User: The target is a GRAM domain-containing protein from Elasmobranchii, possibly just one domain of it, and the binder is a 63-residue minibinder.

Target sequence: MAINRPGEPGNQSFLMFCDYVKLSFVDRNVTLEAFKGSRKGTVYLMPHQVVFLSKDLKKALRSFTMPFSLIKDCKIKRPKLRPGYIKGQIEAEPNGGWIGSTTFKLTFHNGGANEFGQLMLRIQAEEMKKHDLVTPDQVQNRDSGSQHGH

Starting design: MSFAEYPRLARKVLRRFIKRKGLDPENTKMVAFYLDDSGNYNLIFRDGDKQKTLTVTPEEAAQ

Structure prediction before any mutation:
Amino acid sequence: MAINRPGEPGNQSFLMFCDYVKLSFVDRNVTLEAFKGSRKGTVYLMPHQVVFLSKDLKKALRSFTMPFSLIKDCKIKRPKLRPGYIKGQIEAEPNGGWIGSTTFKLTFHNGGANEFGQLMLRIQAEEMKKHDLVTPDQVQNRDSGSQHGH
Amino acid sequence: MSFAEYPRLARKVLRRFIKRKGLDPENTKMVAFYLDDSGNYNLIFRDGDKQKTLTVTPEEAAQ
């Protein structure tokens, strides 16, 4: 993840965005002022990354760029009485303005967690297959196709 | 158009649709917005408990 990356993502294509999204960090291993609390904004799904743009005028960090290669253990949650959310781990980019890893949480106050998260996880999985000559679903531990795929 | 302007455009499009269809603004909310392969804008919205998609051209969105 890079914080406050220079320039707008506006010259890049996006696939989807959701408004009324809250970004928070739940990990205690990294304690930057910028990561404390939550901020409201818009989340954008792009071909190679997720970008969150904060609308919180009181916080110095306005953008959070999360390449798919640095996102791990990402899950979509749909609690019964609360907004849906996406939770995962994100590693710092080289020269990204911070060091280490943290747990991020994207809370979708107007809905869209399922739509955004399913597309995001599909694209991330496709990108990982392009960079890995051996896919996990080629392991012959079950019936073909259903091992992971049958 | 800058990324900050797309959410404003989406809200304008939805408000105009709500007015035209006589929907309840308190029960009609934007869920997601995406560009399709034809260059059209798709606005996923919730009308009460029902999820629907409104598709508009960039020209229609600018009206």

How does this design sit on the target?

Expert: All structures and binding effects here are computed, and none has been tested experimentally.

The binder's first strand runs along the target's strand around Met16, with backbone hydrogen bonding between binder Phe33 and target Phe17. Binder Phe3, Tyr6 and Pro7, on the first helix, join Phe33 and Leu35 in covering a largely hydrophobic patch that includes target Phe14, Phe17, Tyr44 and Met46. Binder Ala32 and Tyr34 meet target Met16.

There are polar links too. Binder Arg11 forms a salt bridge with target Asp19, though it also lies near the like charge of target Lys55. Binder Arg46 hydrogen-bonds to the backbone of target Asn110, and binder Gln51 to target Glu115.

User: Taking that as the baseline, what happens with Lys29 to Leu, in the first strand?

Expert: Predicted affinity is lower. Lys29 only grazes target Asn110, and with Leu the binder cannot be placed reliably. So faint a contact does not explain the loss.

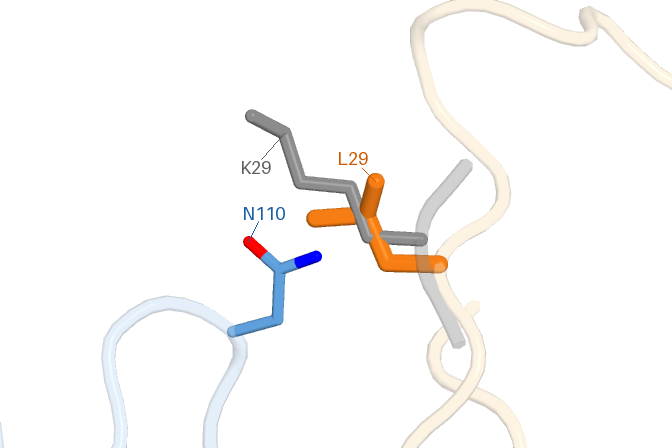
Lys29 to Leu near target Asn110, with the old side chain in gray, the new one in orange and target residues in blue. Here and below, any dashes link polar atoms that lie close in one sampled model; some don't hold up in repeat predictions, and the text doesn't count them.

User: What about Leu35 to Lys, further along that strand?

Expert: Computed binding goes down sharply. Leu35 rests against target Phe14, while the Lys design has no dependable pose. The likely cause is that a charged side chain replaces a hydrophobic partner for the ring and is costly to shield from water.

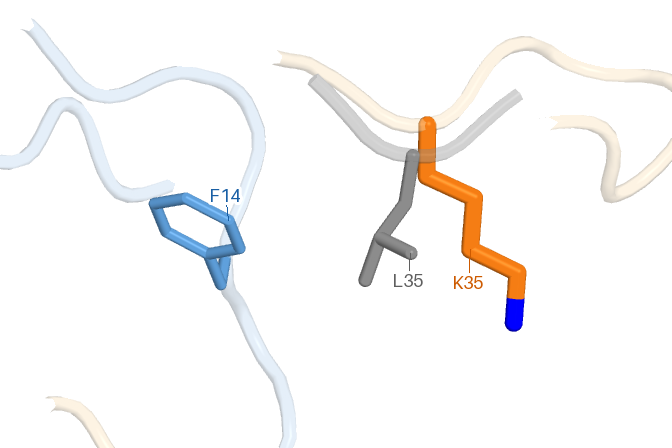
Leu35 to Lys, shown with target Phe14.

User: And Val31 to Asn, also in the first strand?

Expert: Predicted affinity falls a long way. Val31 lies against Gly111 in a target loop, and with Asn the binding arrangement becomes uncertain. Asn is similar in size but polar and less inclined to form strands, so it may weaken both the contact and the strand.

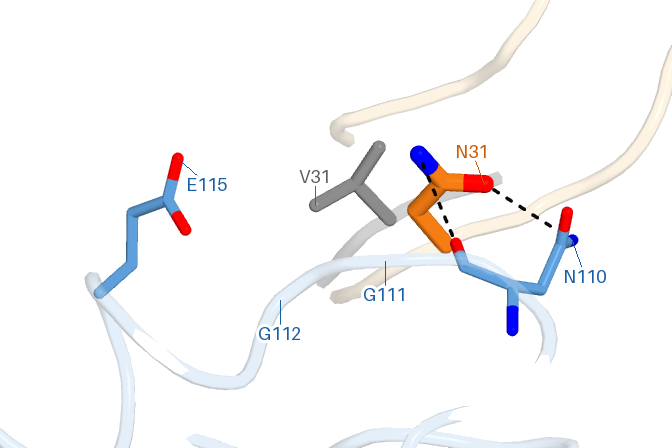
Val31 to Asn beside target Asn110, Gly111, Gly112 and Glu115.

User: How does its neighbor fare, with Met30 to Leu?

Expert: Predicted affinity is much higher, and this design becomes the baseline. Met30 presses against target Asp19, whereas Leu30 only brushes target Phe17 and Asn110. The gain is hard to attribute to new packing. Perhaps the shorter side chain stops crowding a charged group that prefers water or a polar partner.

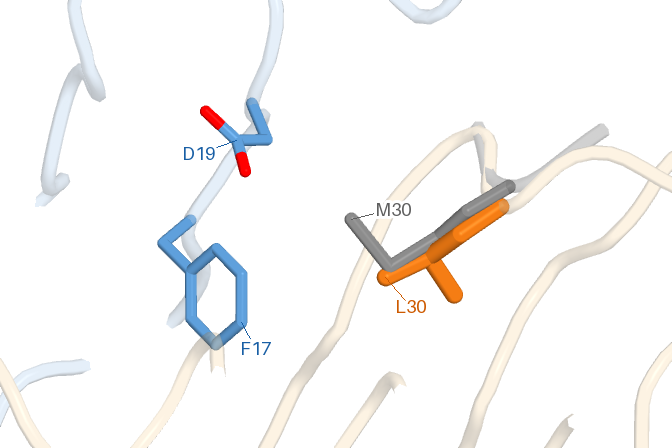
Met30 to Leu with target Phe17 and Asp19.

User: With Leu30 in place, what does Val31 to Leu do?

Expert: It is predicted to impair binding severely. Val's contact with target Gly111 gives way to an unsettled pose. Since Leu is hydrophobic too, shape probably matters: glycine has no side chain, so this position faces the target's backbone, with little room for extra length.

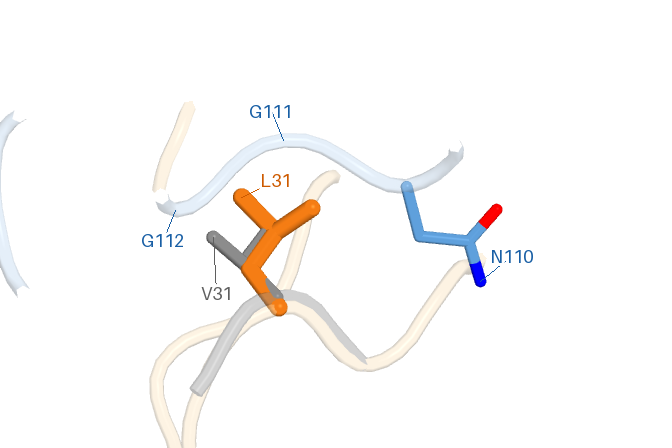
Val31 to Leu, laid onto the baseline's pose, by target Asn110, Gly111 and Gly112.

User: What comes of Ala32 to Phe, one step along the strand?

Expert: Computed binding goes down. Ala32 touches target Met16, and Phe keeps that contact while also reaching target Glu115. The added contact pairs a nonpolar ring with a carboxylate, which may be a poor match, and the bulk may strain the fit.

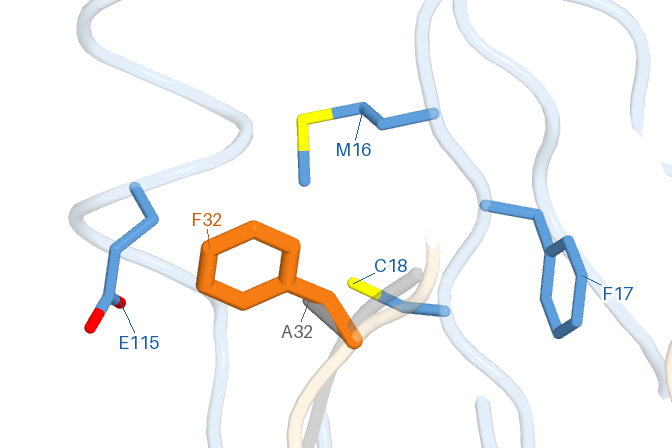
Ala32 to Phe among target Met16, Phe17, Cys18 and Glu115.

User: And Phe33 to His, in the same strand?

Expert: The change is predicted to be very harmful. Phe33 nestles against target Phe14 and Phe17 and pairs with the latter's backbone, but the His design finds no convincing position. A smaller, more polar ring probably suits this aromatic cluster poorly.

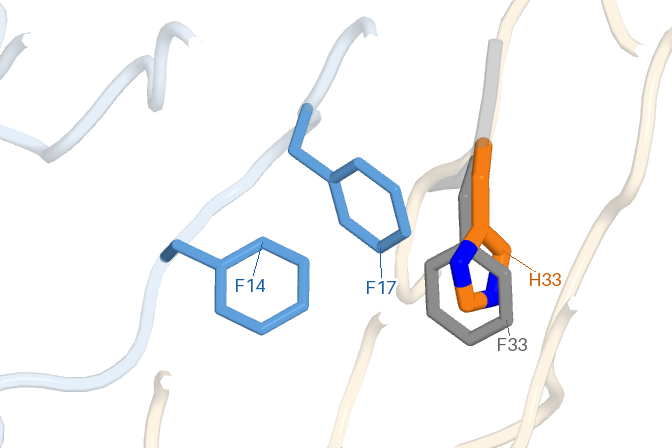
Phe33 to His, laid onto the baseline's pose, with target Phe14 and Phe17.

User: In the first helix, what is the effect of Pro7 to Arg?

Expert: Predicted affinity is about the same, so the baseline keeps Pro. Like Pro, Arg touches target Phe17. It also reaches target Tyr44, hydrogen-bonds to target Thr42 and forms a salt bridge with target Asp19, although it comes near target Lys55.

Meanwhile, binder Arg11 loses its own bridge to Asp19. Binder Phe3 gains contact with target Val51 but loses target Pro9 and its backbone hydrogen bond to Tyr44, and binder Met1 makes backbone bonds with target Gly10 and Gln12. The gains and losses seem to cancel.

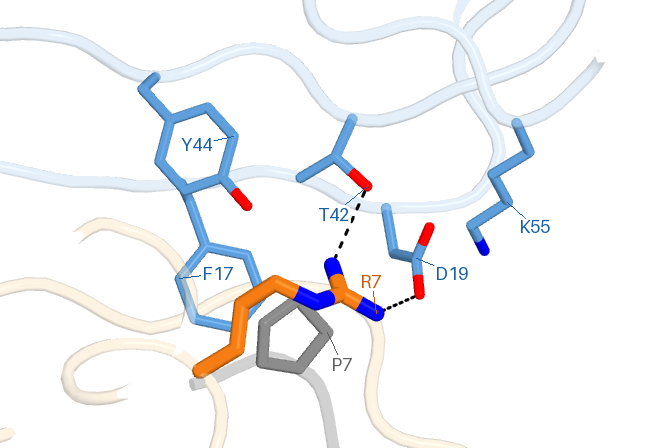
Pro7 to Arg with target Phe17, Asp19, Thr42, Tyr44 and Lys55.

User: What about Phe3 to Met, near the start of that helix?

Expert: Predicted affinity rises, and Met3 joins Leu30 in the baseline. Met gives up Phe's contact with target Pro9 but keeps target Phe14, Tyr44 and Met46, along with the backbone hydrogen bond to Tyr44. A flexible hydrophobic chain may settle into this patch more easily than a rigid ring.

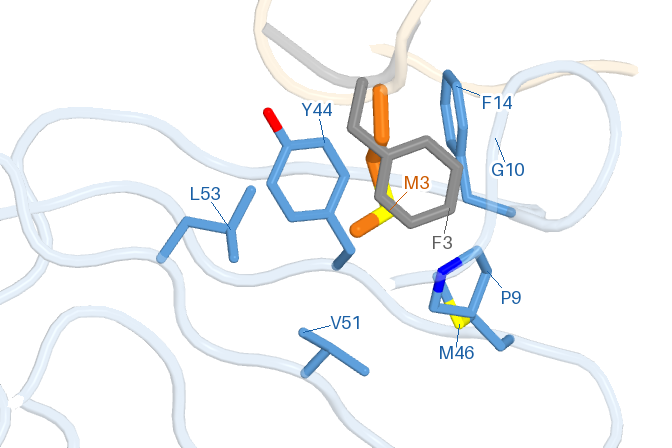
Phe3 to Met amid target residues including Pro9, Phe14, Tyr44 and Met46.

User: What does Pro7 to Arg do on this baseline?

Expert: Here predicted affinity falls steeply. Arg again retains target Phe17 and bridges to Asp19 near Lys55, but without the Thr42 and Tyr44 contacts. Binder Tyr6 loses target Phe17, and the strand's contacts shift: binder Val31 trades target Gly111 for Asn110 and a backbone bond with Asp19, while binder Ala32 trades target Met16 for Cys18. The two baselines differ only at position 3, so tolerance for Arg7 appears to depend on that residue.

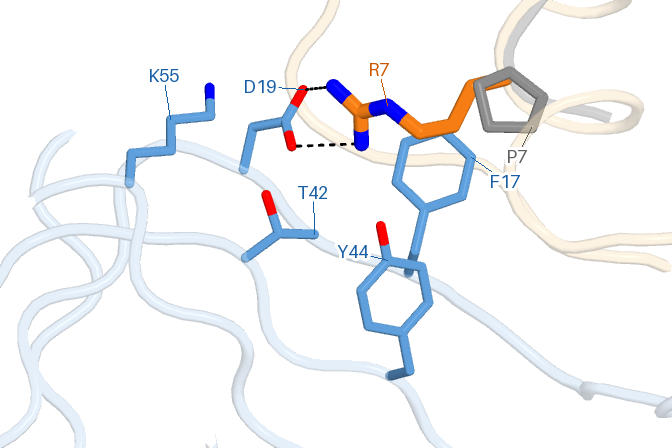
Pro7 to Arg, with the old binder laid onto the new pose, near target Phe17, Asp19 and Lys55.

User: Back in the first strand, how does Ala32 to Gly fare?

Expert: Predicted affinity is far lower. Ala's contact with target Met16 disappears, and Gly only skims target Phe17 and Cys18. Losing the methyl group probably loosens both the packing and the strand. Together with the Phe result, this suggests the site wants a side chain, but a small one.

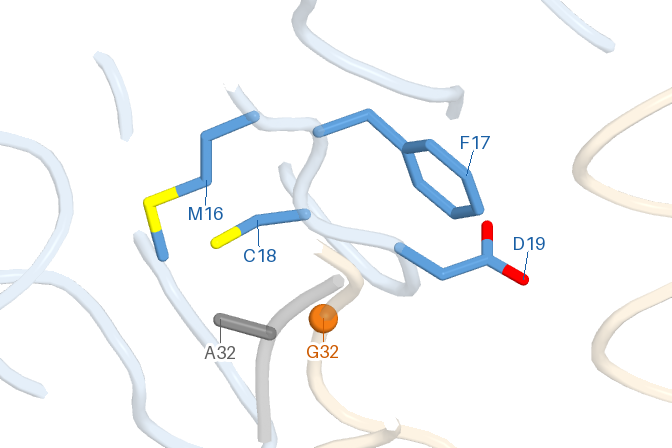
Ala32 to Gly with target Met16, Phe17, Cys18 and Asp19.

User: And Tyr6 to Phe, in the first helix?

Expert: Computed binding goes down substantially. Phe keeps Tyr's contacts with target Phe14 and Phe17 and adds Met16. Elsewhere, binder Met1, Pro7 and Leu30 gain contacts, but binder Phe33 parts from target Phe14. Tyr's hydroxyl has no evident hydrogen bond to the target, so the reason is unclear, though removing it may disturb the aromatic cluster.

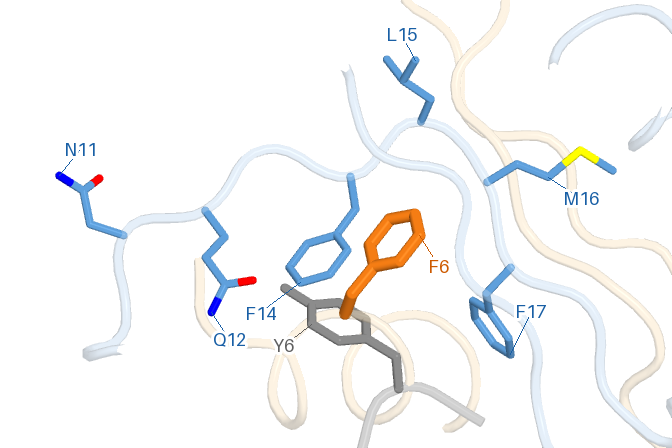
Tyr6 to Phe near target residues including Phe14, Met16 and Phe17.

User: What happens with Met3 to Asp?

Expert: It is predicted to impair binding badly. Met sits against target Phe14, Tyr44 and Met46, whereas Asp leaves the pose in doubt. Both Phe and Met can cover this hydrophobic surface, and a short, charged side chain presumably cannot.

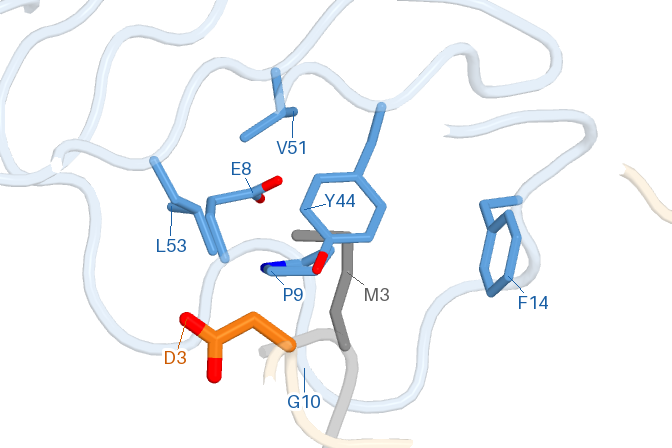
Met3 to Asp near target residues including Phe14, Tyr44, Val51 and Leu53.

User: How about Val31 to Tyr?

Expert: Predicted affinity is much lower. Val fits against target Gly111, but no trustworthy arrangement emerges with Tyr. The results for Asn, Leu and Tyr together suggest a need for Val's compact, nonpolar shape and its branching near the backbone, which favors strands.

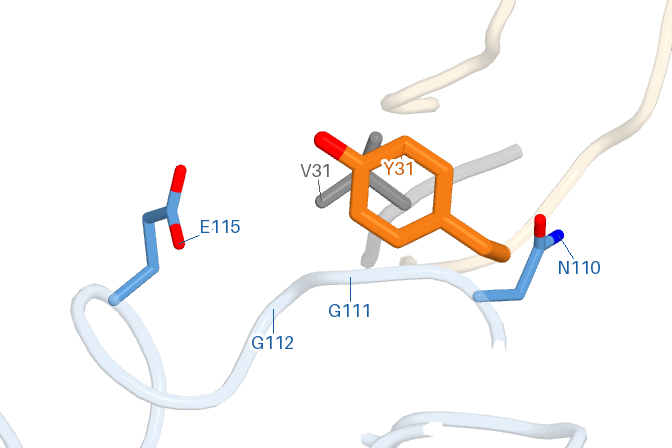
Val31 to Tyr beside target Asn110, Gly111, Gly112 and Glu115.

User: In the third strand, what does Gln51 to Leu do?

Expert: Predicted affinity falls markedly. Gln hydrogen-bonds to Glu115 on a target helix. Leu cannot, and makes only glancing contact with the target's Asn110 to Gly112 loop. Binder Val31 gains contacts with target Asp19 and Asn110, binder Ala32 moves from target Met16 to Cys18, and binder Phe33 loses target Phe14. The hydrogen bond may therefore help position the whole sheet.

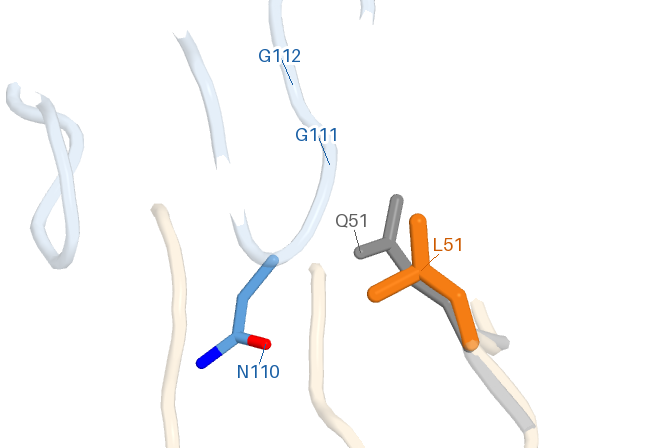
Gln51 to Leu, with the old binder laid onto the new pose, by target Asn110, Gly111 and Gly112.

User: And Gln51 to Tyr?

Expert: This is predicted to be very harmful as well. Tyr leans against target Glu115 without reproducing Gln's hydrogen bond, and binder Met3 loses target Phe14. Both replacements give up that bond, which suggests that simply touching Glu115 is no substitute.

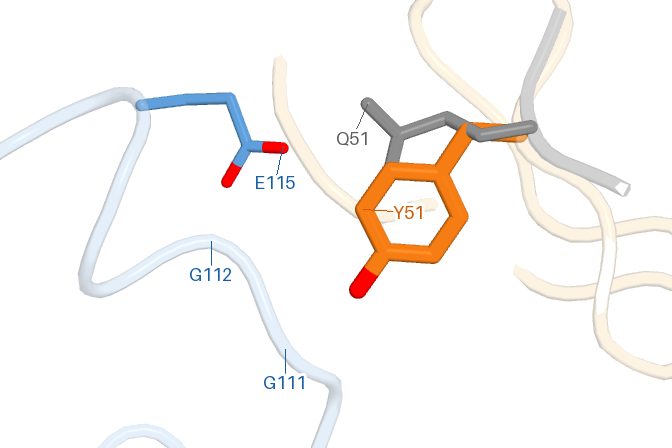
Gln51 to Tyr with target Gly111, Gly112 and Glu115.

User: What about Met1 to Ala, at the binder's N-terminus?

Expert: Computed binding goes down heavily. Met1 has no consistent partner on the target, while Ala1 gains a backbone hydrogen bond to target Asn11. These contacts do not account for the outcome.

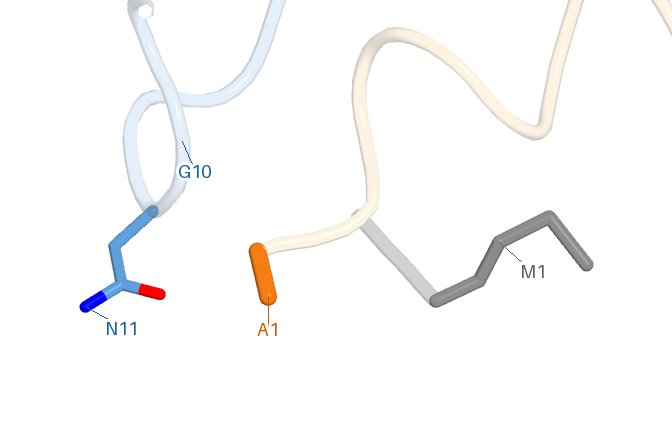
Met1 to Ala, with the old binder laid onto the new pose, near target Gly10 and Asn11.

User: What comes of Phe33 to Leu?

Expert: Predicted affinity is far lower. Leu retains the contacts with target Phe14 and Phe17 and the backbone pairing, and binder Pro7 even gains target Thr42. The partners alone do not explain the drop, but Leu may fill the space less fully than a flat aromatic ring.

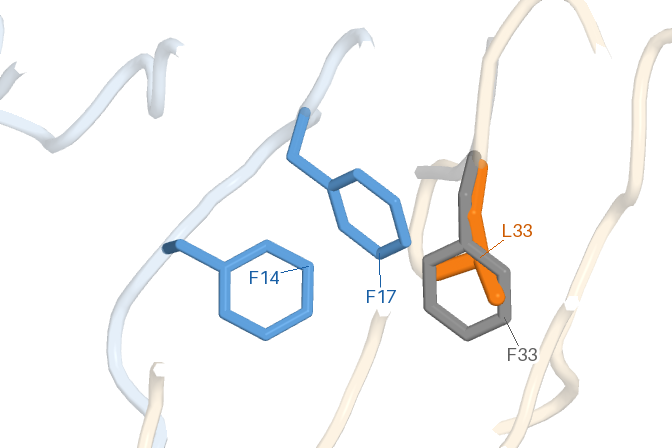
Phe33 to Leu with target Phe14 and Phe17.

User: And Phe33 to Tyr?

Expert: The change is predicted to impair binding greatly. Where Phe sits against target Phe14 and Phe17, Tyr yields no well-defined pose. Its hydroxyl may be too bulky or too polar for the spot. Taken with His and Leu, this points to a site that needs both Phe's shape and its nonpolar character.

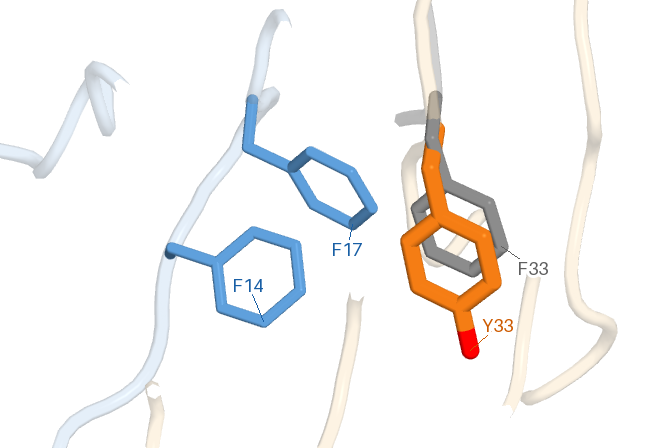
Phe33 to Tyr with target Phe14 and Phe17.

User: Which design is best overall, and what does this target want from a binder?

Expert: The best design carries Met30 to Leu and Phe3 to Met. Its predicted affinity is much higher than the starting design's, and its interface is modeled with confidence.

Final design: MSMAEYPRLARKVLRRFIKRKGLDPENTKLVAFYLDDSGNYNLIFRDGDKQKTLTVTPEEAAQ

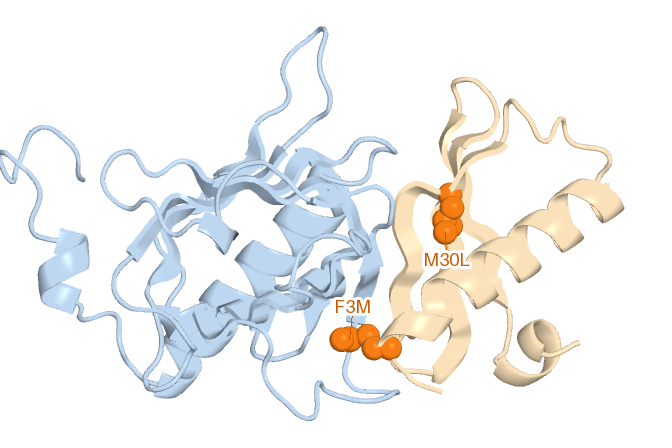
The whole final complex, with the target in pale blue, the binder in pale orange and the side chains that differ from the start as orange spheres.

The predictions favor close hydrophobic coverage of target Phe14, Phe17, Tyr44 and Met46. On the binder, that means flexible Met at position 3, Tyr at 6, Phe at 33 and Leu at 35, with the last two also pairing with the backbone of target Phe17 and Leu15. Along the same strand, they favor Leu over Met at 30, compact Val at 31 against target Gly111, and small Ala at 32 against target Met16.

At the polar edges, they favor keeping binder Gln51 hydrogen-bonded to target Glu115. Binder Arg11's salt bridge to target Asp19 is also present in the best design, though no change tests it directly. Binder Pro7 is the safer choice over Arg, and Met1 and Lys29 are worth keeping despite having little contact.

The things to avoid are charges on the hydrophobic patch, extra bulk at binder positions 31 and 32, glycine at 32, and even close substitutes for Tyr6 and Phe33. On this target, added contacts do not by themselves raise predicted affinity, and the fit of each side chain seems to count for more.